A binder at this site faced a mixed chemical problem: a helix displaying hydrophobic and polar side chains together, bordered by loops bearing acidic groups. The target was a PDZ domain-containing protein from Panagrolaimus, possibly a single domain of it, and the binder was a nanobody. All structures and binding effects described here came from prediction, not measurement.

Target sequence: MTSPSQKPDQSEQLNSDPTKRIVEVELEKNESGFGFNITGGTDEPYIPGHNGIFIARIRPDGVAARDGRLREGDRIISVNDHVLSGKTHNEAVEIFKQATGKVRLLIEQDAETIVLSKSLVHPN

Starting nanobody: QVQLVESGGGLVQAGGSLRLSCVVSGSTRRILISGWYRQAPGKQRELVAAIDRLGSKRYVDSVKGRFTISKDNAKKTVYLQMNSLKPEDTADYFCNLMLRFKKLREVWGQGTQVTVSS

Modelled complex:
């Protein structure tokens, strides 16, 4: 196993465990869809240097809003085990359009904020 | 739309303290990260401290233990408490906000000068 050589940083990491921010959310698509829009993709990254797909907007009367577990700035890792890494924006949109019934989403919560905060360490 | 006003800079002797304030005008709903940067003459602008919407704080190594970033959401103000100041802390200090609109956007203040004399 890996060495425990890392020491805790006392000032800024007390409440952030990346593995505790990955959740599975099951949503059932209705005639109006899932009720959210996405941003990002390999051809149009939302965050410079990061090709992920992020939730951009959640419509107030949609399925995702009624469920309540998704938020703007969450990253969508996969849809029914189809990983979104490496997809263009339109490829990701098409995956959501073709999904039917109950869909399992693997979500990294607050990924937008976490990725941006980490990138501040190296401004170049 | 969103504007920043920094204050609290000035001339201080080494070992002294200053508190910088960054007052945000306009909507704060979309702010993801608030930060303080500094730029000394002939140097590139560098991050000093940042605090994100989740409360996580980051500092450049040279200021850890001496500087503290905080925010007061009711006053729309971001603070940088600077203790044990050293001449190498002399710089223009700039408040910065990173915001979510359709795209990520940064807003910068005009800066406040901190001069630490020996």
């Amino acid at each position: 196993m890996t060495s425990p050589s890392q020491k805790p940083d006392q000032s800024e990491q007390l409440n952030s465990d990346p593995t505790k921010r990955i959740v599975e959310v099951e949503l059932e698509k209705n005639e109006s869809g899932f009720g959210f829009n996405i941003t990002g993709g390999t051809d149009e990254p939302y965050i410079p240097g990061h090709n992920g797909i992020f939730i951009a907007r959640i419509r107030p009367d949609g399925v995702a809003a009624r469920d309540g577990r998704l938020r703007e700035g969450d990253r969508i890792i996969s849809v029914n085990d189809h990983v979104l890494s490496g997809k263009t924006h339109n490829e990701a949109v098409e995956i959501f359009k073709q999904a039917t019934g109950k869909v399992r989403l693997l979500i990294e919560q607050d990924a937008e904020t976490i990725v941006l905060s980490k990138s501040l360490v190296h401004p170049n | 739309q969103v504007q920043l006003v920094e204050s609290g800079g000035g001339l201080v002797q080494a070992g002294g303290s200053l508190r910088l304030s960054c007052v945000v005008s306009g909507s704060t709903r979309r702010i993801l990260i608030s930060g303080w940067y500094r730029q000394a003459p002939g140097k590139q602008r560098e991050l000093v401290a940042a605090i994100d919407r989740l409360g996580s704080k980051r500092y450049v190594d040279s200021v850890k233990g001496r500087f503290t970033i905080s925010k007061d959401n009711a006053k729309k103000t971001v603070y940088l408490q600077m203790n044990s100041l050293k001449p190498e802390d002399t710089a223009d200090y700039f408040c910065n906000l990173m915001l979510r609109f359709k795209k990520l956007r940064e807003v910068w203040g005009q800066g406040t000068q901190v001069t630490v004399s020996s």

Numbering runs sequentially along each chain, not by an antibody scheme. Mutated residues are the nanobody's, and the partners they touched are the target's. Each trial was compared with the reference, the best design up to that point.

The first trial was Ile33→Asp + Lys57→Ser. Ile33 in CDR1 had rested on the helix at Leu116, Ser117 and Leu120, while Lys57 in CDR2 only grazed Glu12. The modelled interface deteriorated sharply. No reliable pose emerged, plausibly because a carboxylate is costly to bury against leucines.

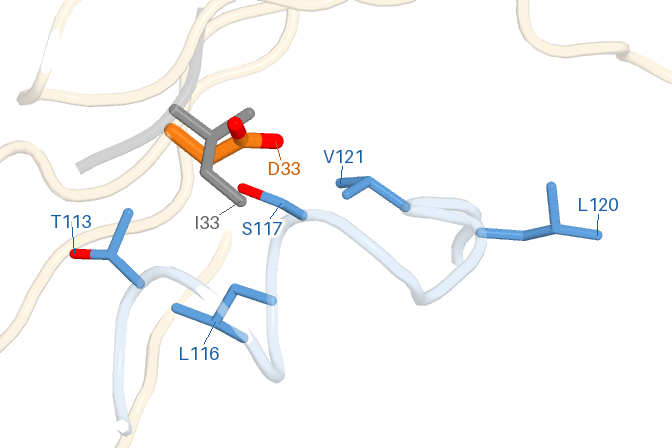
Ile33→Asp beside target Leu116, Ser117 and Leu120, with the old side chain gray, the new one orange and target residues blue. In every panel, a dashed line is a polar contact in that particular model; the text goes by what most predictions agree on, which may be fewer bonds.

Trial 2 combined Leu32→Ile + Asp52→Gln + Arg100→Tyr. Leu32 had touched Glu112; Asp52 had met Thr113 and hydrogen-bonded to Ser117; Arg100 in CDR3 had formed salt bridges with Glu72 and Glu112. The design was far inferior by the score. It could not be placed with confidence, and losing the positive charge between two glutamates was one possible cause.

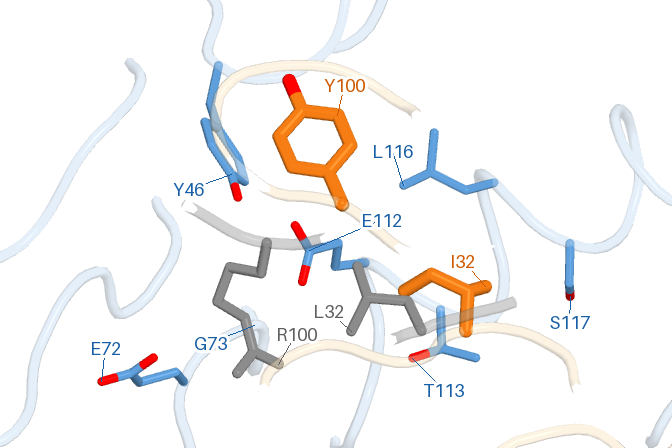
Arg100→Tyr and Leu32→Ile near target Glu72, Glu112 and Thr113.

Leu54→Arg + Arg100→His, trial 3, replaced a leucine lying on Asp110 and Thr113 along with the same bridging arginine. The pair was predicted to be severely damaging. The pose was again uncertain; histidine, shorter and mostly neutral, may have been a poor partner for the glutamates.

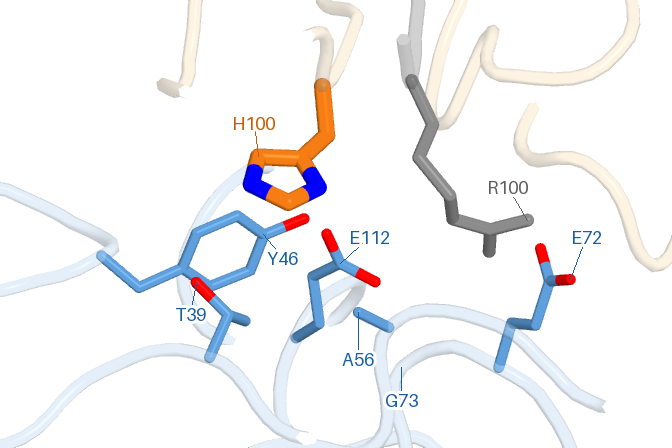
Arg100→His near target Tyr46, Glu72 and Glu112.

Trial 4 made Asp52→Thr + Arg100→Gly + Leu104→Tyr, altering the Ser117 hydrogen bond donor-acceptor pair, the bridging arginine and a leucine nestled against Tyr46, Ile47 and Leu116. The modelled interaction became much weaker. In a shifted pose, Thr52 lacked the hydrogen bond, Gly100 barely reached the target, and Tyr104 lay on Pro48 and Leu116. The nanobody's Arg30 picked up Glu112, apparently too little compensation.

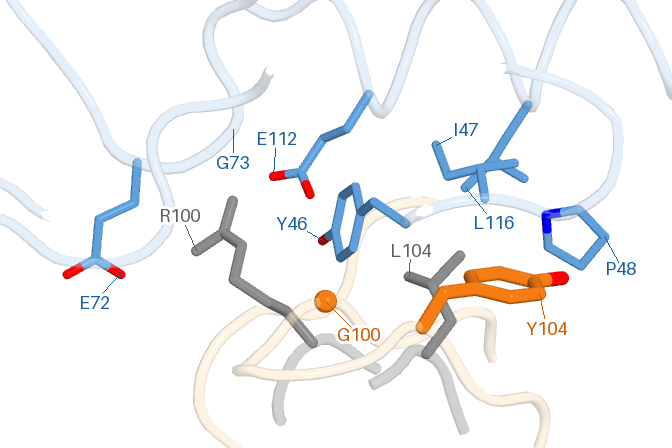
Leu104→Tyr and Arg100→Gly near target Tyr46, Ile47, Pro48, Glu72 and Leu116.

In trial 5, Arg58→Ile + Arg100→Lys changed an arginine lying on Ser117 and Val121 and the one spanning the glutamates. The modelled interface improved, and this design became the reference. Ile58 added Leu120 to its position's contacts, probably suiting that hydrophobic stretch better than a charged group. Lys100 leaned on Tyr46 and kept the Glu72 salt bridge, while a shift brought the nanobody's Arg29 and Arg30 onto Glu72. Neither mutation was tested alone.

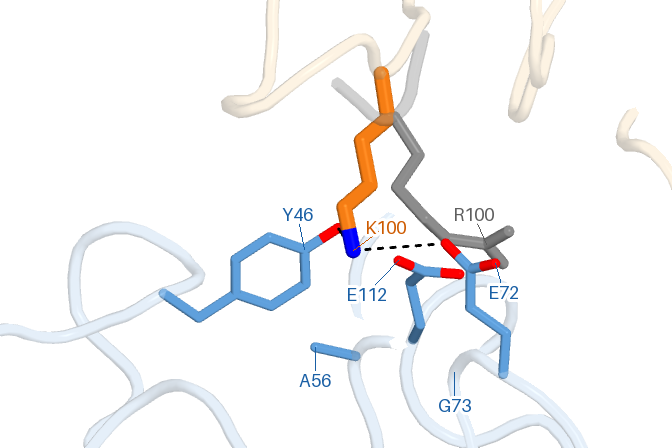
Arg100→Lys near target Tyr46, Glu72 and Glu112.

Trial 6 paired Leu32→Ile + Ser56→Glu. In the new reference, Leu32 had touched Glu112 and Leu116, and Ser56 had touched Gln13. A large loss of binding was predicted. Ile32 traded Glu112 for Thr113, Glu56 only brushed Glu12, and Arg29 and Arg30 of the nanobody lost contacts with Glu72. Branching close to the backbone at position 32 may have displaced CDR1.

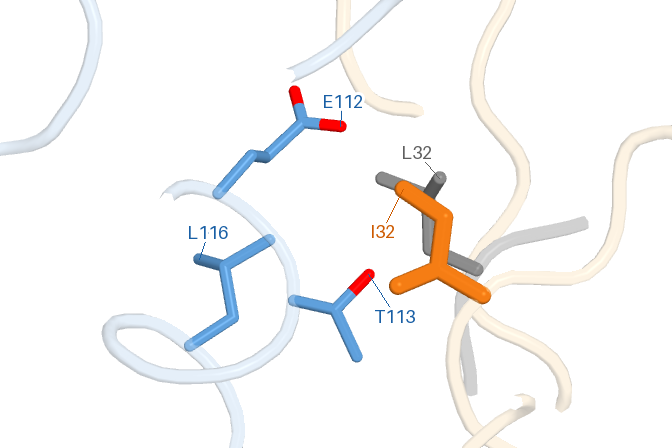
Leu32→Ile beside target Glu112, Thr113 and Leu116.

Asp52→Asn + Ser56→Glu + Lys57→Leu made up trial 7. Asp52 had engaged Thr113 and Ser117, Ser56 had met Gln13, and Lys57 had skimmed Glu12 and Gln13. The modelled interaction grew stronger, and all three mutations entered the reference. Asn52 kept aspartate's contacts without its charge, perhaps helpful near an acidic surface. Glu56 lay against Leu14, Leu57 had no steady partner, and the nanobody's Ile58 lost Leu120. Glu56's presence here cast suspicion on Ile32 in trial 6.

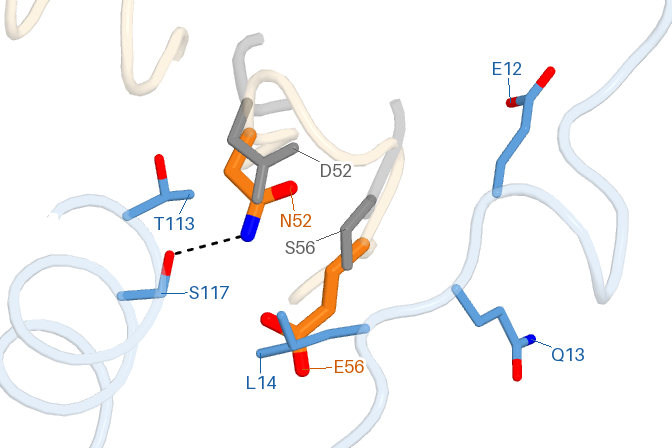
Asp52→Asn and Ser56→Glu near target Gln13, Leu14, Thr113 and Ser117.

Trial 8 introduced Ile33→Leu + Arg53→Pro, where Ile33 had covered Leu116 and Leu120 and Arg53 had rested on Thr113. By the score, the result was markedly inferior. Leu33 kept both leucine contacts, but Pro53 hardly reached Thr113, and the Lys100 bridge to target Glu72 and the Leu104 contact with target Leu116 disappeared. Proline may have distorted CDR2, though the blame could not be divided.

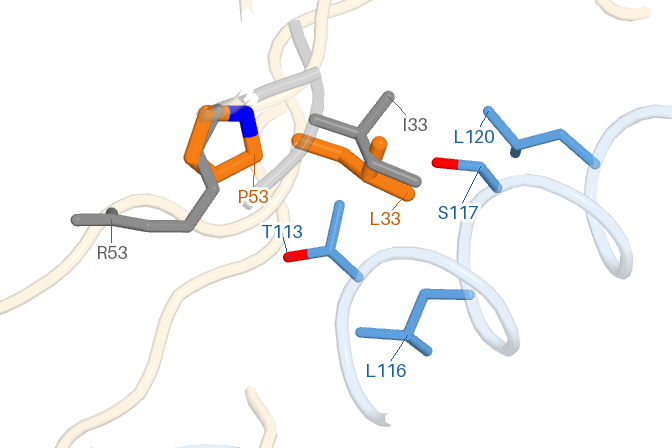
Ile33→Leu and Arg53→Pro beside target Thr113, Leu116 and Leu120.

Next came Arg30→Ser + Gly55→Ala + Lys100→Ile, trial 9. Arg30 had bridged Glu72 and Glu112 and hydrogen-bonded to the Glu72 backbone; Gly55 had no steady contact; Lys100 had engaged Tyr46 and Glu72. The modelled interface deteriorated greatly. Ser30 barely met Glu72, and Ile100 lay on Tyr46, Ala56 and Glu72. Nonpolar contact seemingly could not replace charge pairing.

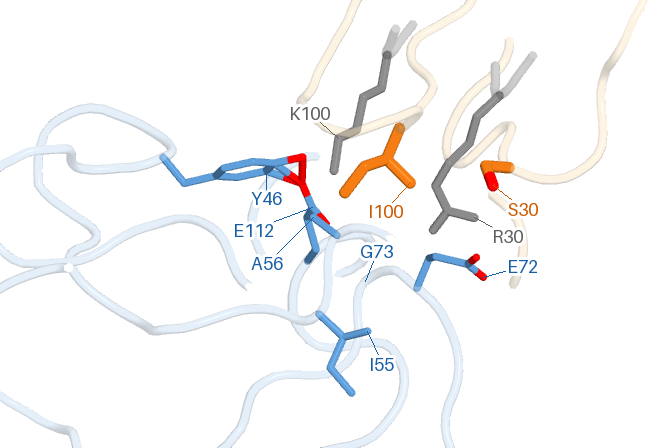
Lys100→Ile and Arg30→Ser near target Tyr46, Ala56, Glu72 and Glu112.

Trial 10 applied Glu56→Asp + Lys100→Arg to the residues touching Leu14 and the Tyr46/Glu72 pair, respectively. The mutations were predicted to be tolerated, with no clear change, so the reference stayed. Asp56 kept Leu14. Arg100 bridged both glutamates as the nanobody's Arg29 and Arg30 gave up Glu72 contacts, suggesting that these basic residues could share one job.

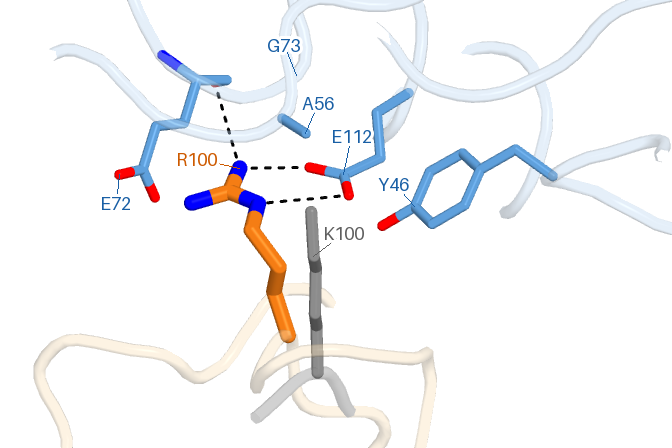
Lys100→Arg near target Tyr46, Glu72 and Glu112.

In trial 11, Arg30→Ser + Leu54→Asp + Met98→Val removed the CDR1 bridge to the glutamates, a leucine on Leu14, Asp110 and Thr113, and a methionine grazing Leu116. The modelled interaction weakened substantially. Ser30 and Val98 found no steady partners, and Asp54 sat close to Asp110, where repulsion probably compounded the lost salt bridges.

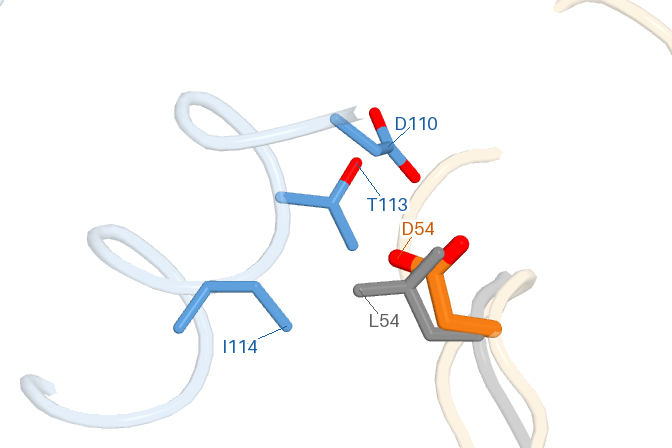
Leu54→Asp beside target Asp110 and Thr113, with the old binder laid onto the new pose.

Trial 12 was Glu56→Pro + Ile58→Thr + Leu104→Met. Glu56 had touched Leu14, Ile58 had touched Val121, and Leu104 had met Tyr46, Ile47 and Leu116. The combination was predicted to be highly damaging. The nanobody adopted a different pose, with Pro56 skimming Asn15, Thr58 free and Met104 retaining only Leu116. Loosening hydrophobic contacts at both ends of the site may have allowed the move.

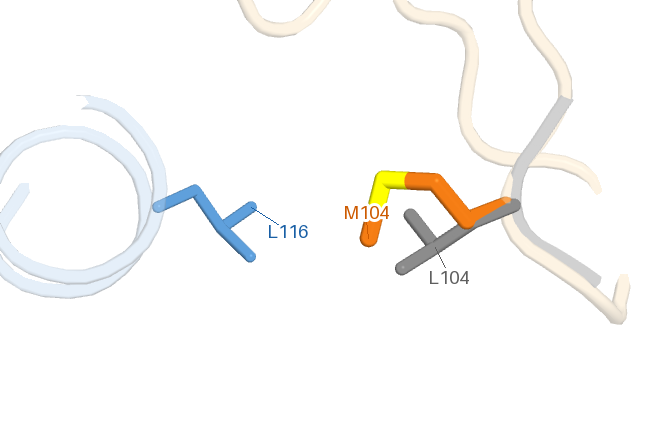
Leu104→Met beside target Leu116, with the old binder laid onto the new pose.

Leu32→Phe + Leu54→Ile, trial 13, reshaped the leucine on Glu112 and Leu116 and the one on Leu14, Asp110 and Thr113. The design proved far inferior by the score. Phe32 kept its partners, but Ile54 held only Asp110. The nanobody's Glu56 gained a salt bridge to Arg21, while Arg30 and Lys100 lost bonds to Glu72. Side-chain shape seemed to matter beyond hydrophobicity.

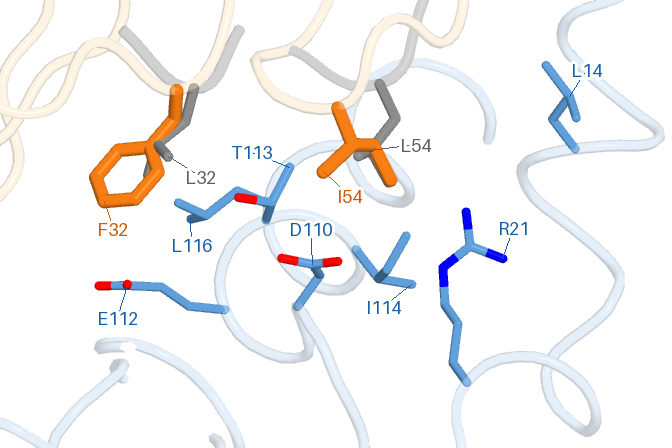
Leu54→Ile and Leu32→Phe near target Leu14, Asp110, Glu112, Thr113 and Leu116.

Trial 14 brought together Arg30→Tyr + Ile33→Val + Gly55→Asn, changing the glutamate-bridging arginine, the isoleucine on Leu116 and Leu120, and a glycine without steady contacts. The modelled interface deteriorated badly. Tyr30 and Asn55 had no lasting partners, the smaller Val33 only skimmed the helix, and the remaining salt bridges to Glu72 vanished. Both charge pairing and hydrophobic fit probably suffered.

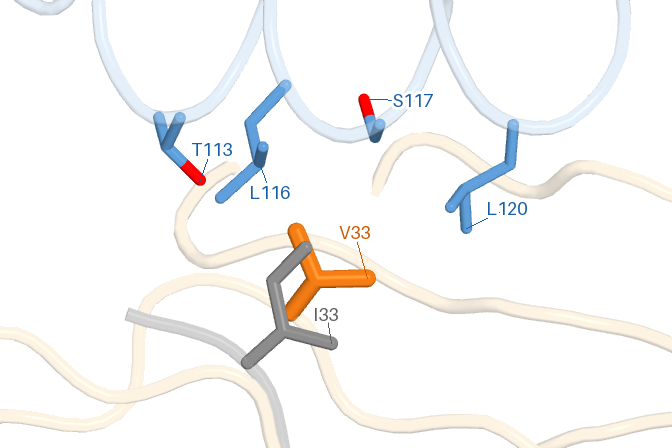
Ile33→Val beside target Leu116, Ser117 and Leu120.

Trial 15 tested Leu32→Trp + Glu56→Thr + Lys100→Arg. Leu32 had lain on Glu112 and Leu116, Glu56 on Leu14, and Lys100 on Tyr46 with its bridge to Glu72. Predicted binding became much weaker. Trp32 hydrogen-bonded to Glu112 and Thr113 but left Leu116, Thr56 lost contact, and CDR1 gave up bonds to Glu72. Arg100 bridged both glutamates and had been tolerated in trial 10, so the other mutations were likelier causes.

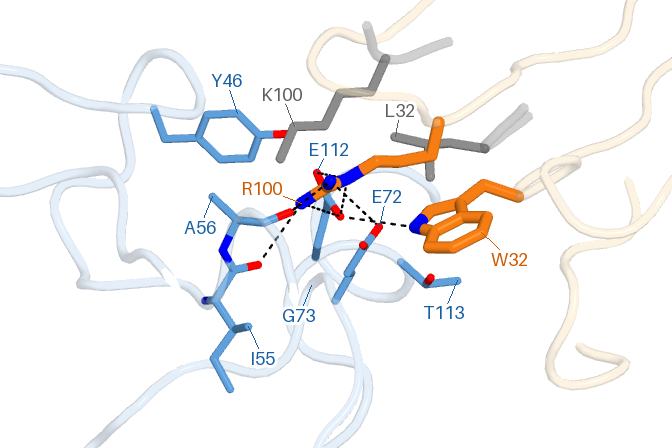
Lys100→Arg and Leu32→Trp near target Ala56, Glu72, Glu112 and Thr113.

The best design overall came from trial 7 and carried Asp52→Asn + Ser56→Glu + Lys57→Leu + Arg58→Ile + Arg100→Lys. It was far superior to the start by the score, with a confidently predicted interface.

Final nanobody: QVQLVESGGGLVQAGGSLRLSCVVSGSTRRILISGWYRQAPGKQRELVAAINRLGELIYVDSVKGRFTISKDNAKKTVYLQMNSLKPEDTADYFCNLMLKFKKLREVWGQGTQVTVSS

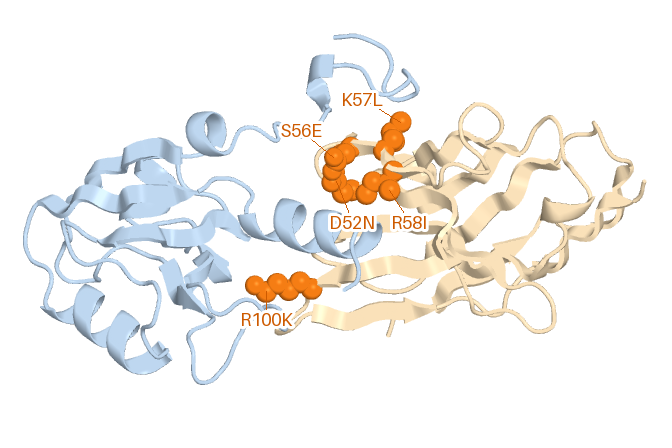
The whole final complex, with the target pale blue, the nanobody pale orange and side chains that differ from the start as orange spheres.

For this target, the predictions favored positive charge facing Glu72 and Glu112, supplied by the nanobody's Arg29, Arg30 and either lysine or arginine at 100. They favored aliphatic side chains along the helix: the nanobody's Leu32, Ile33 and Leu104 around target Leu116, with Ile33 also reaching Leu120, Leu104 reaching Tyr46 and Ile47, and Ile58 on Val121. In CDR2, they favored a compact hydrogen-bonding residue such as Asn52 at target Ser117, Arg53 and Leu54 over Thr113, and glutamate or aspartate at 56 beside Leu14. Because mutations always came in groups, the warnings remained inferences. The predictions argued against neutral residues at 30 or 100, acids facing the helix leucines or Asp110, proline at 53 or 56, and even modest changes of shape at 32, 33, 54 and 104.